# Refining a nanobody against a bacterial response regulator

The nanobody covers a patch of helices, strands and loops on a response regulator from a Gammaproteobacteria bacterium. This surface mixes aromatic rings with small, polar and charged side chains.

The target sequence, which may be a single domain of the protein: MTVAAGDTKSVLIVDDDASLRQMLCWAFEDKGYYTWGAGDSASAIDAVRGLSFSFALIDYHLPDGDGLTLMQLLKSHAPRLRLVLMSGDPSTVAAALGGRNAAVTFFEKPVPVLKIDRLFLGKTQA

The starting nanobody: QVQLVESGGGLVQAGGSLRLSCAASGFTSSFREDHWYRQAPGKEREWVAAITGPDGDTHYADSVKGRFTISRDNAKNTVYLQMNSLKPEDTAVYYCNVRAWLSRRRPGNYWGQGTQVTVSS

Predicted starting complex, target first:
């Protein structure tokens, strides 16, 4: 399993639930990712400013804003970052997207780590 | 050079206490997570405790919750594991593990050589 040349297999995980966040970090580490966890939007922005990530997994509900707004901010700081939303309430995410669902990949919690890993592999060609 | 050195292991009677230290050097970034793992003879290495994320949240395995406390002294670049109410099943080699970025594009996973803890009944 390989990442394209110049890319680190790394994922930022943003969720205010510290136990879930840590469990996700471990699950992706078991798949060979380097991980960093952030508990809110501000911490996630700091991480993207300080570190180079290939991927991010972002909870829609955050204490200092919604995950969709955060995705837009992170994309402006790191245009190559591939972002996925997660939600315990997919209906709320669908409503917030307002018909733009095809532009945003999201998964219902508990997120399928194996499926997400395979998705990323499908975009990396040797 | 990245270096992790554990100390503070030894022989202790059940019900006693030990404090493990992990002196870390060569880490210049605040983007790091600190973990303790342990491995008993003939068993797989098992996670014990962690300080994770930018807020320094602490996490513990159920088997040690309420008895062990992880902490970090940033000025000394040292991570501690305070182990109280020790039981014979806590007997293991304890490993310090640091997951950190050495630079913007260089994440890493670093291990110490371990320190033996033996708890007698």
């Amino acid at each position: 399993m390989t990442v394209a040349a110049g890319d680190t297999k790394s994922v930022l995980i943003v969720d205010d639930d510290a136990s879930l966040r840590q469990m996700l970090c471990w699950a992706f580490e078991d798949k060979g990712y380097y991980t960093w966890g952030a508990g809110d939007s501000a911490s996630a922005i700091d991480a993207v400013r300080g570190l180079s990530f290939s991927f991010a997994l972002i909870d829609y509900h955050l204490p200092d804003g919604d995950g969709l707004t955060l995705m837009q901010l992170l994309k402006s700081h790191a245009p190559r970052l591939r972002l996925v939303l997660m939600s315990g309430d997919p209906s709320t995410v669908a409503a917030a997207l307002g018909g733009r669902n095809a532009a945003v990949t999201f998964f219902e919690k508990p997120v399928p780590v194996l499926k997400i890993d395979r998705l990323f592999l499908g975009k990396t060609q040797a | 050079q990245v270096q992790l050195v554990e100390s503070g292991g030894g022989l202790v009677q059940a019900g006693g206490s030990l404090r493990l230290s992990c002196a870390a050097s060569g880490f210049t970034s605040s983007f790091r997570e600190d973990h303790w793992y342990r491995q008993a003879p003939g068993k797989e290495r098992e996670w014990v405790a962690a300080i994770t994320g930018p807020d320094g949240d602490t996490h513990y395995a159920d088997s040690v919750k309420g008895r062990f406390t992880i902490s970090r002294d940033n000025a000394k670049n040292t991570v501690y594991l305070q182990m109280n109410s020790l039981k014979p099943e806590d007997t293991a080699v304890y490993y310090c593990n640091v997951r950190a970025w050495l630079s913007r594009r260089r994440p890493g996973n670093y291990w110490g050589q371990g320190t033996q803890v033996t708890v007698s009944s």

All structures and binding outcomes here come from a predictive model, not from experiments. Each step mutates the incumbent, the best design so far, and is judged against it.

## Step 1: E33V and G108E

The binder's E33, in CDR1, rests against target W36, while G108 in CDR3 grazes target Y34. With E33V and G108E together, predicted affinity falls sharply, and the starting design stays.

The variant cannot be placed reliably on the target. Valine may fit poorly beside W36, or CDR3 may need glycine's flexibility, but neither mutation is tested alone.

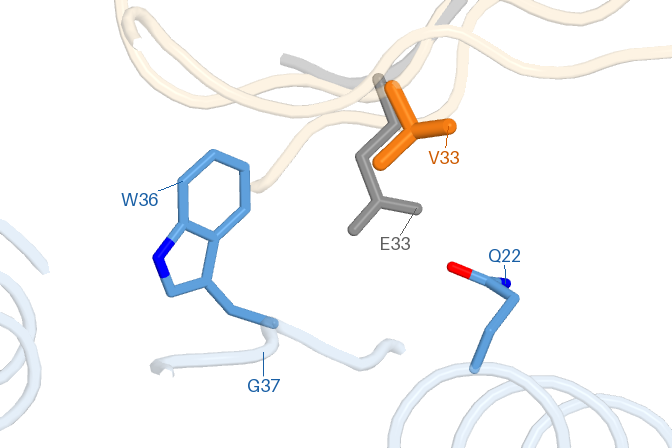
E33V laid onto the earlier pose, with the old side chain in gray, the new one in orange and target Q22, W36 and G37 in blue. Only one of the repeated predictions is pictured each time, with dashes for its possible hydrogen bonds; the text follows the consensus of the predictions, so the two can differ.

## Step 2: F31L and W101Y

In CDR1, F31 lies against target W36, A47, G50 and L51. In CDR3, W101 meets target S10, L51 and F53. The variant carrying F31L and W101Y scores far below the incumbent and is dropped.

No dependable binding geometry emerges. Both mutations shrink side chains on a largely nonpolar surface, so lost packing is a plausible cause.

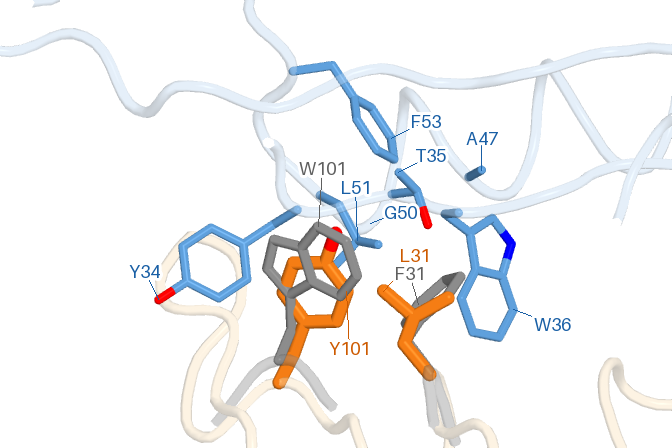
F31L and W101Y laid onto the earlier pose, near target Y34, W36, A47, L51 and F53.

## Step 3: F31W

F31W enlarges the ring that faces target W36, A47, G50 and L51. The result is expected to be a stronger binder and becomes the incumbent.

Tryptophan keeps the same partners and probably covers them more fully, since alanine and glycine leave room for a broad ring. Elsewhere, binder Y37 gains a hydrogen bond to target W26, while binder D57 loses its salt bridge to target R21 and binder H59 eases away from target A18.

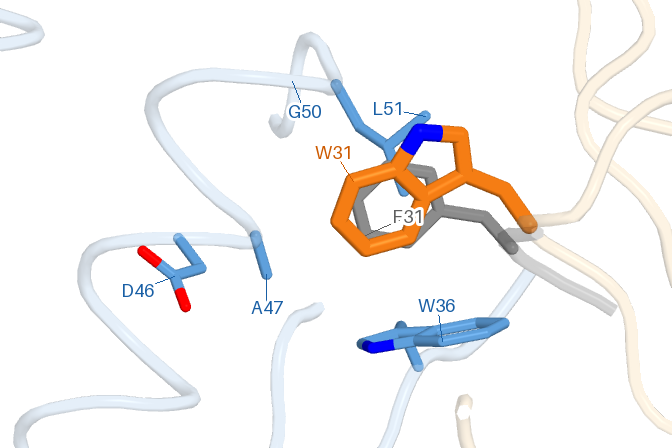
F31W beside target W36, D46, A47, G50 and L51.

## Step 4: T52N and H59Q

T52N and H59Q alter CDR2 residues that only brush target Q22 and A18, respectively. Predicted affinity rises, and both mutations are carried forward.

N52 lightly touches target W36, and Q59 hydrogen-bonds to the backbone of A18. Binder W31 also reaches target D46, while binder E33 stops packing against W36. The new hydrogen bond may help, though this step cannot divide the credit.

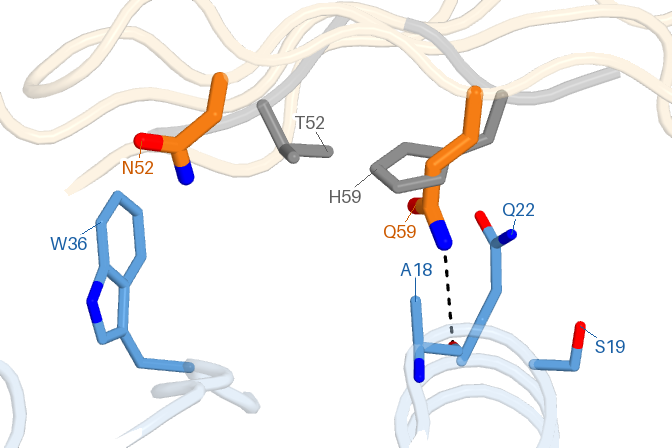
T52N and H59Q with target A18, S19, Q22 and W36.

## Step 5: R104H and P107V

In CDR3, R104 hydrogen-bonds to the backbone of target V48 and R49, lies along G50, L51 and S52, and pairs its own backbone with that of S52. Binder P107 sits against target T8 and Y34. Combining R104H with P107V brings a large fall in predicted affinity, so the incumbent stands.

The modelled complex is too uncertain to read. Histidine probably lacks the reach for arginine's hydrogen bonds, and removing proline may loosen the loop.

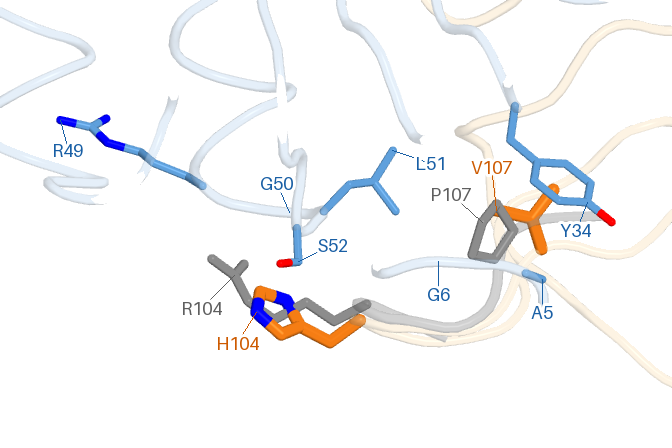
R104H and P107V near target Y34, R49, G50, L51 and S52.

## Step 6: W101V

W101V replaces a binder ring that now spans target Y34, T35, W36, L51 and F53. This variant is expected to be a much weaker binder and is set aside.

It has no trustworthy placement on the target. A small, branched valine presumably cannot cover the area that tryptophan does, and here the loss belongs to a single mutation.

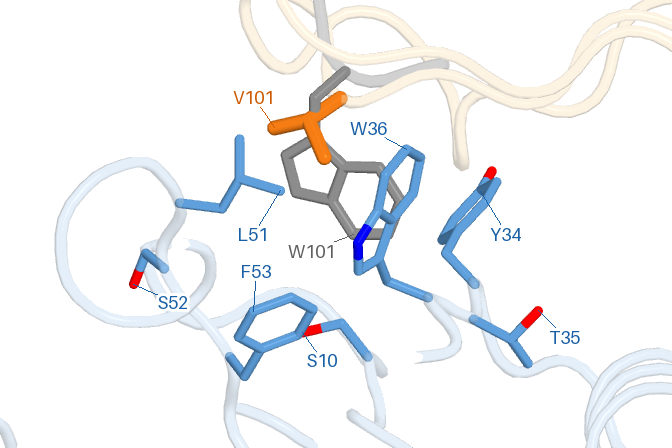
W101V laid onto the earlier pose, among target Y34, T35, W36, L51 and F53.

## Step 7: W31L and R104Q

W31L removes the ring lying on target W36, D46, A47, G50 and L51, and R104Q shortens the side chain that reaches the backbone of target V48 and R49. The pair scores far below the incumbent, which remains.

The prediction settles on no clear arrangement. Either mutation could be responsible, as leucine offers less surface and glutamine has less reach and no charge.

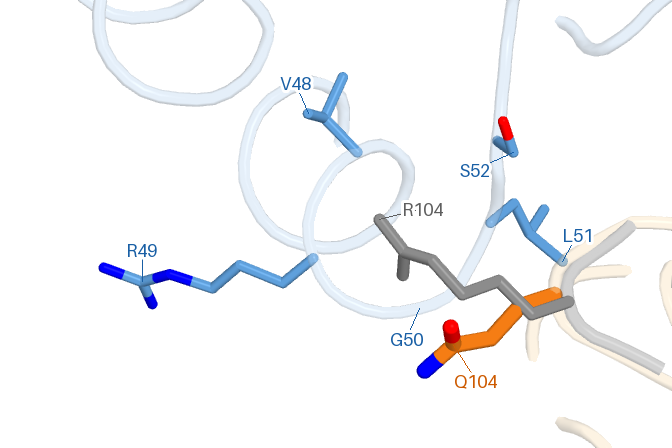
R104Q beside target V48, R49, G50, L51 and S52.

## Step 8: W31F and P107Y

W31F returns phenylalanine to the patch around target W36 and L51, while P107Y replaces the proline against target T8 and Y34. Predicted affinity falls, and neither mutation is kept.

F31 no longer reaches target D46. Y107 leaves T8, contacts target E29 and Y34, and hydrogen-bonds to E29 and T35. The hydrogen bonds from binder Y37 to target W26 and from binder R104 to target V48 disappear. Step 3 suggests that the smaller ring at position 31 bears some of the cost.

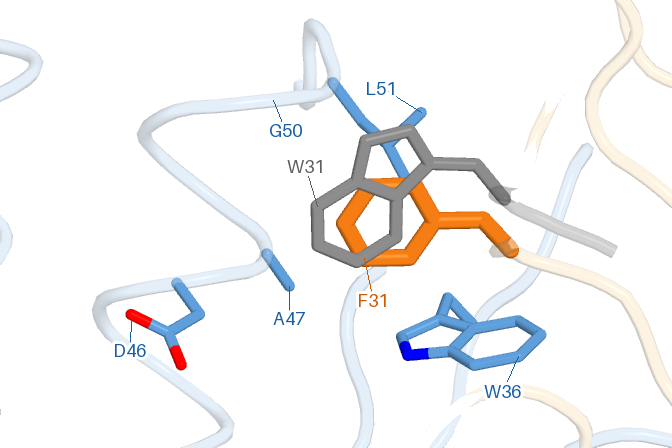
W31F with target W36, D46, A47, G50 and L51.

## Step 9: D57S

D57S changes a CDR2 aspartate that has no lasting contact with the target in the incumbent. The variant scores above the incumbent and takes its place.

Serine makes no stable contact either, so the contacts do not explain the gain. Removing a negative charge might alter longer-range electrostatics or the loop's preferred shape.

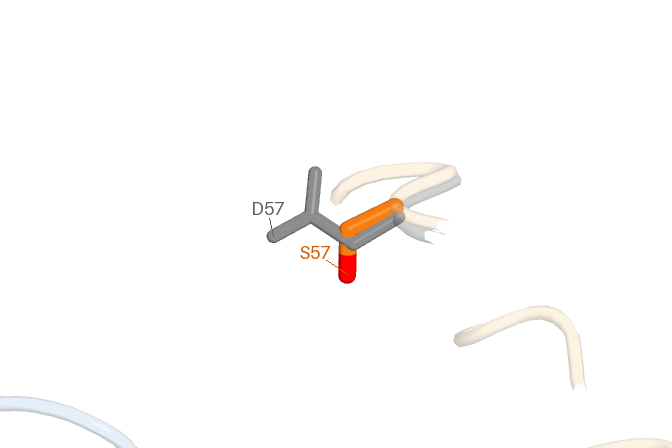
D57S, with no target residue close enough to be drawn.

## Step 10: Q59H

Binder Q59 now rests on target A18, and Q59H restores the original histidine. The reverted design is expected to be a weaker binder, so glutamine stays.

H59 only skims target A18 and R21. Flexible glutamine may settle against this helix more easily than a rigid ring, which supports a role for it in step 4.

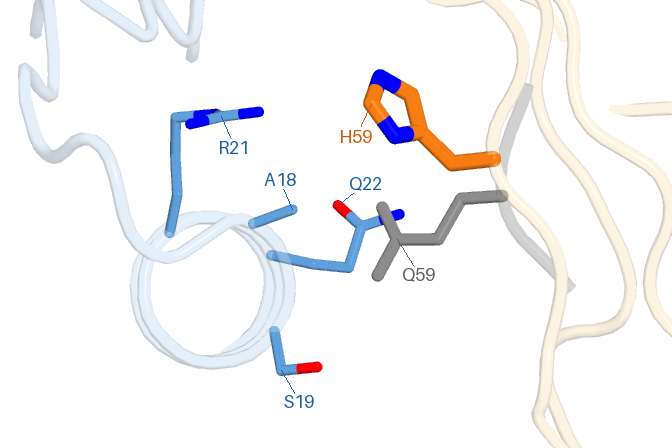
Q59H near target A18, S19, R21 and Q22.

## Step 11: P54V

P54V replaces the CDR2 proline that leans on target W36. Predicted affinity is essentially unchanged, and the incumbent keeps its proline.

Valine contacts W36 too, suggesting that either compact nonpolar side chain serves. Other shifts may cancel out: for example, binder N52 packs closer to W36, while binder R99 loses a hydrogen bond to target T35.

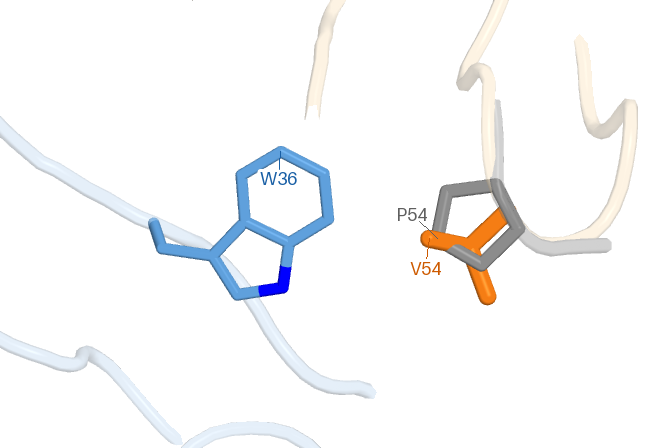
P54V beside target W36.

## Step 12: R32F

In CDR1, R32 makes only glancing contact with target W36. R32F scores below the incumbent and is discarded.

Phenylalanine hardly touches W36 either. The contacts offer no explanation, though a nonpolar ring with little to bury against may be unfavorable.

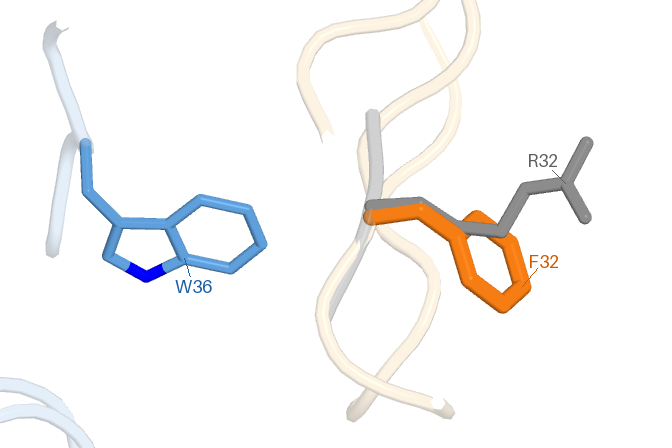
R32F near target W36.

## Step 13: P107A

P107A removes the CDR3 proline ring that meets target T8 and Y34. Predicted affinity falls steeply, and proline is retained.

Alanine keeps Y34 but loses T8. Binder R104 loses its hydrogen bond to target V48. Around target W26, binder Y37 trades its hydrogen bond for packing, and binder R45 makes contact as W47 loses it. Such scattered changes suggest that proline helps set the loop's shape and the binder's seating.

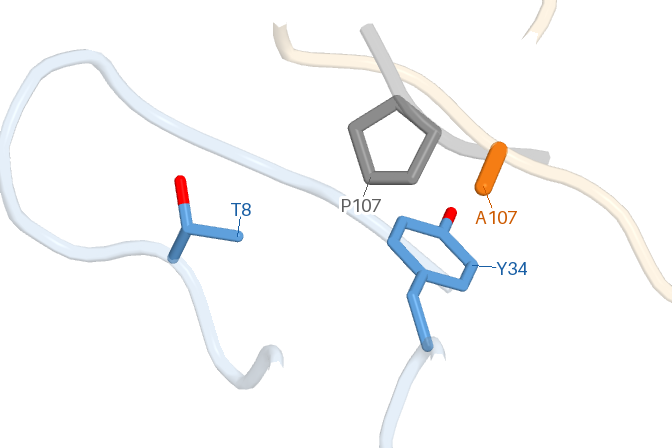
P107A with target T8 and Y34.

## Step 14: R32W

R32W puts tryptophan where the binder's arginine grazes target W36. The outcome is expected to be a weaker binder, and the incumbent holds.

The larger ring still only brushes W36. As with phenylalanine, added aromatic surface finds no new partner, and the cause may lie within the binder.

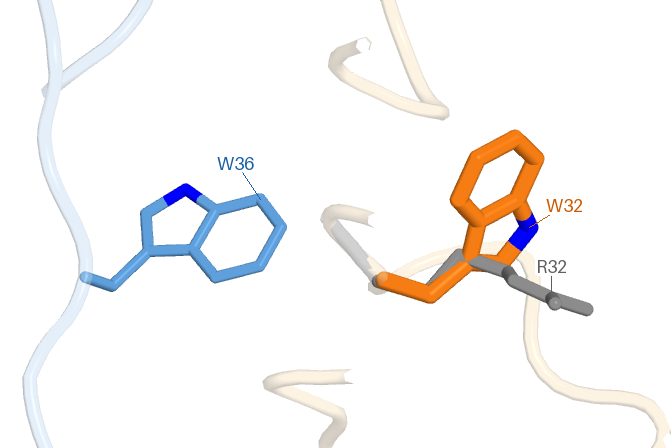
R32W near target W36.

## Step 15: R32P

R32P swaps the same arginine, at the fringe of target W36, for proline. This design scores far below the incumbent and is not kept.

No reliable complex is predicted. Proline restricts the backbone and may displace neighboring binder W31. Since every replacement tried here fares worse, arginine may support CDR1 despite its minimal target contact.

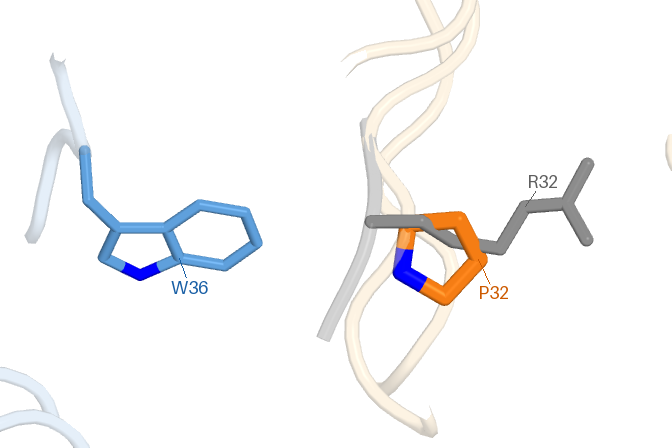
R32P laid onto the earlier pose, beside target W36.

## Step 16: R99W

In CDR3, R99 forms a salt bridge with target E29 and a hydrogen bond with target T35. With R99W, predicted affinity falls a long way, so arginine remains.

Tryptophan lies against target C25, W26 and E29 but makes neither polar interaction. Binder W101 gains target S10 while losing Y34 and T35, and binder N109 also leaves Y34. The new packing apparently cannot repay these losses.

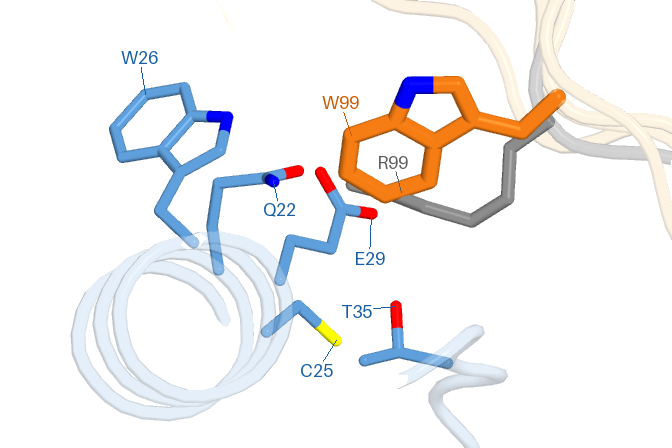
R99W among target Q22, C25, W26, E29 and T35.

## The final design

The best design is the incumbent from step 9, carrying F31W, T52N, D57S and H59Q. It is expected to be a far stronger binder than the start, and its interface is predicted with confidence.

Its sequence: QVQLVESGGGLVQAGGSLRLSCAASGFTSSWREDHWYRQAPGKEREWVAAINGPDGSTQYADSVKGRFTISRDNAKNTVYLQMNSLKPEDTAVYYCNVRAWLSRRRPGNYWGQGTQVTVSS

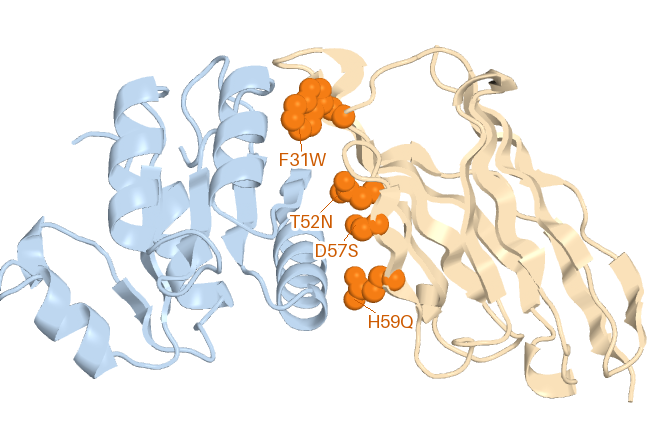
The final complex, with the target in pale blue, the binder in pale orange and side chains that differ from the start as orange spheres.

## What this target wants from a binder

The predictions favor broad aromatic side chains around target W36 and L51, supplied by tryptophans at binder positions 31 and 101. They also favor arginine at 99, paired with target E29 and T35, and proline at 107, against target T8 and Y34. Binder R104 appears to suit the backbone of target V48 and R49, although it is never mutated alone. Framework residues Y37 and W47 meet target W26 but are untested.

In CDR2, the predictions prefer glutamine to histidine at 59 and serine to aspartate at 57, and accept proline or valine at 54. They argue against shrinking either key tryptophan, trading the salt bridge at 99 for bulk, removing the proline at 107, or putting an aromatic residue or proline at 32.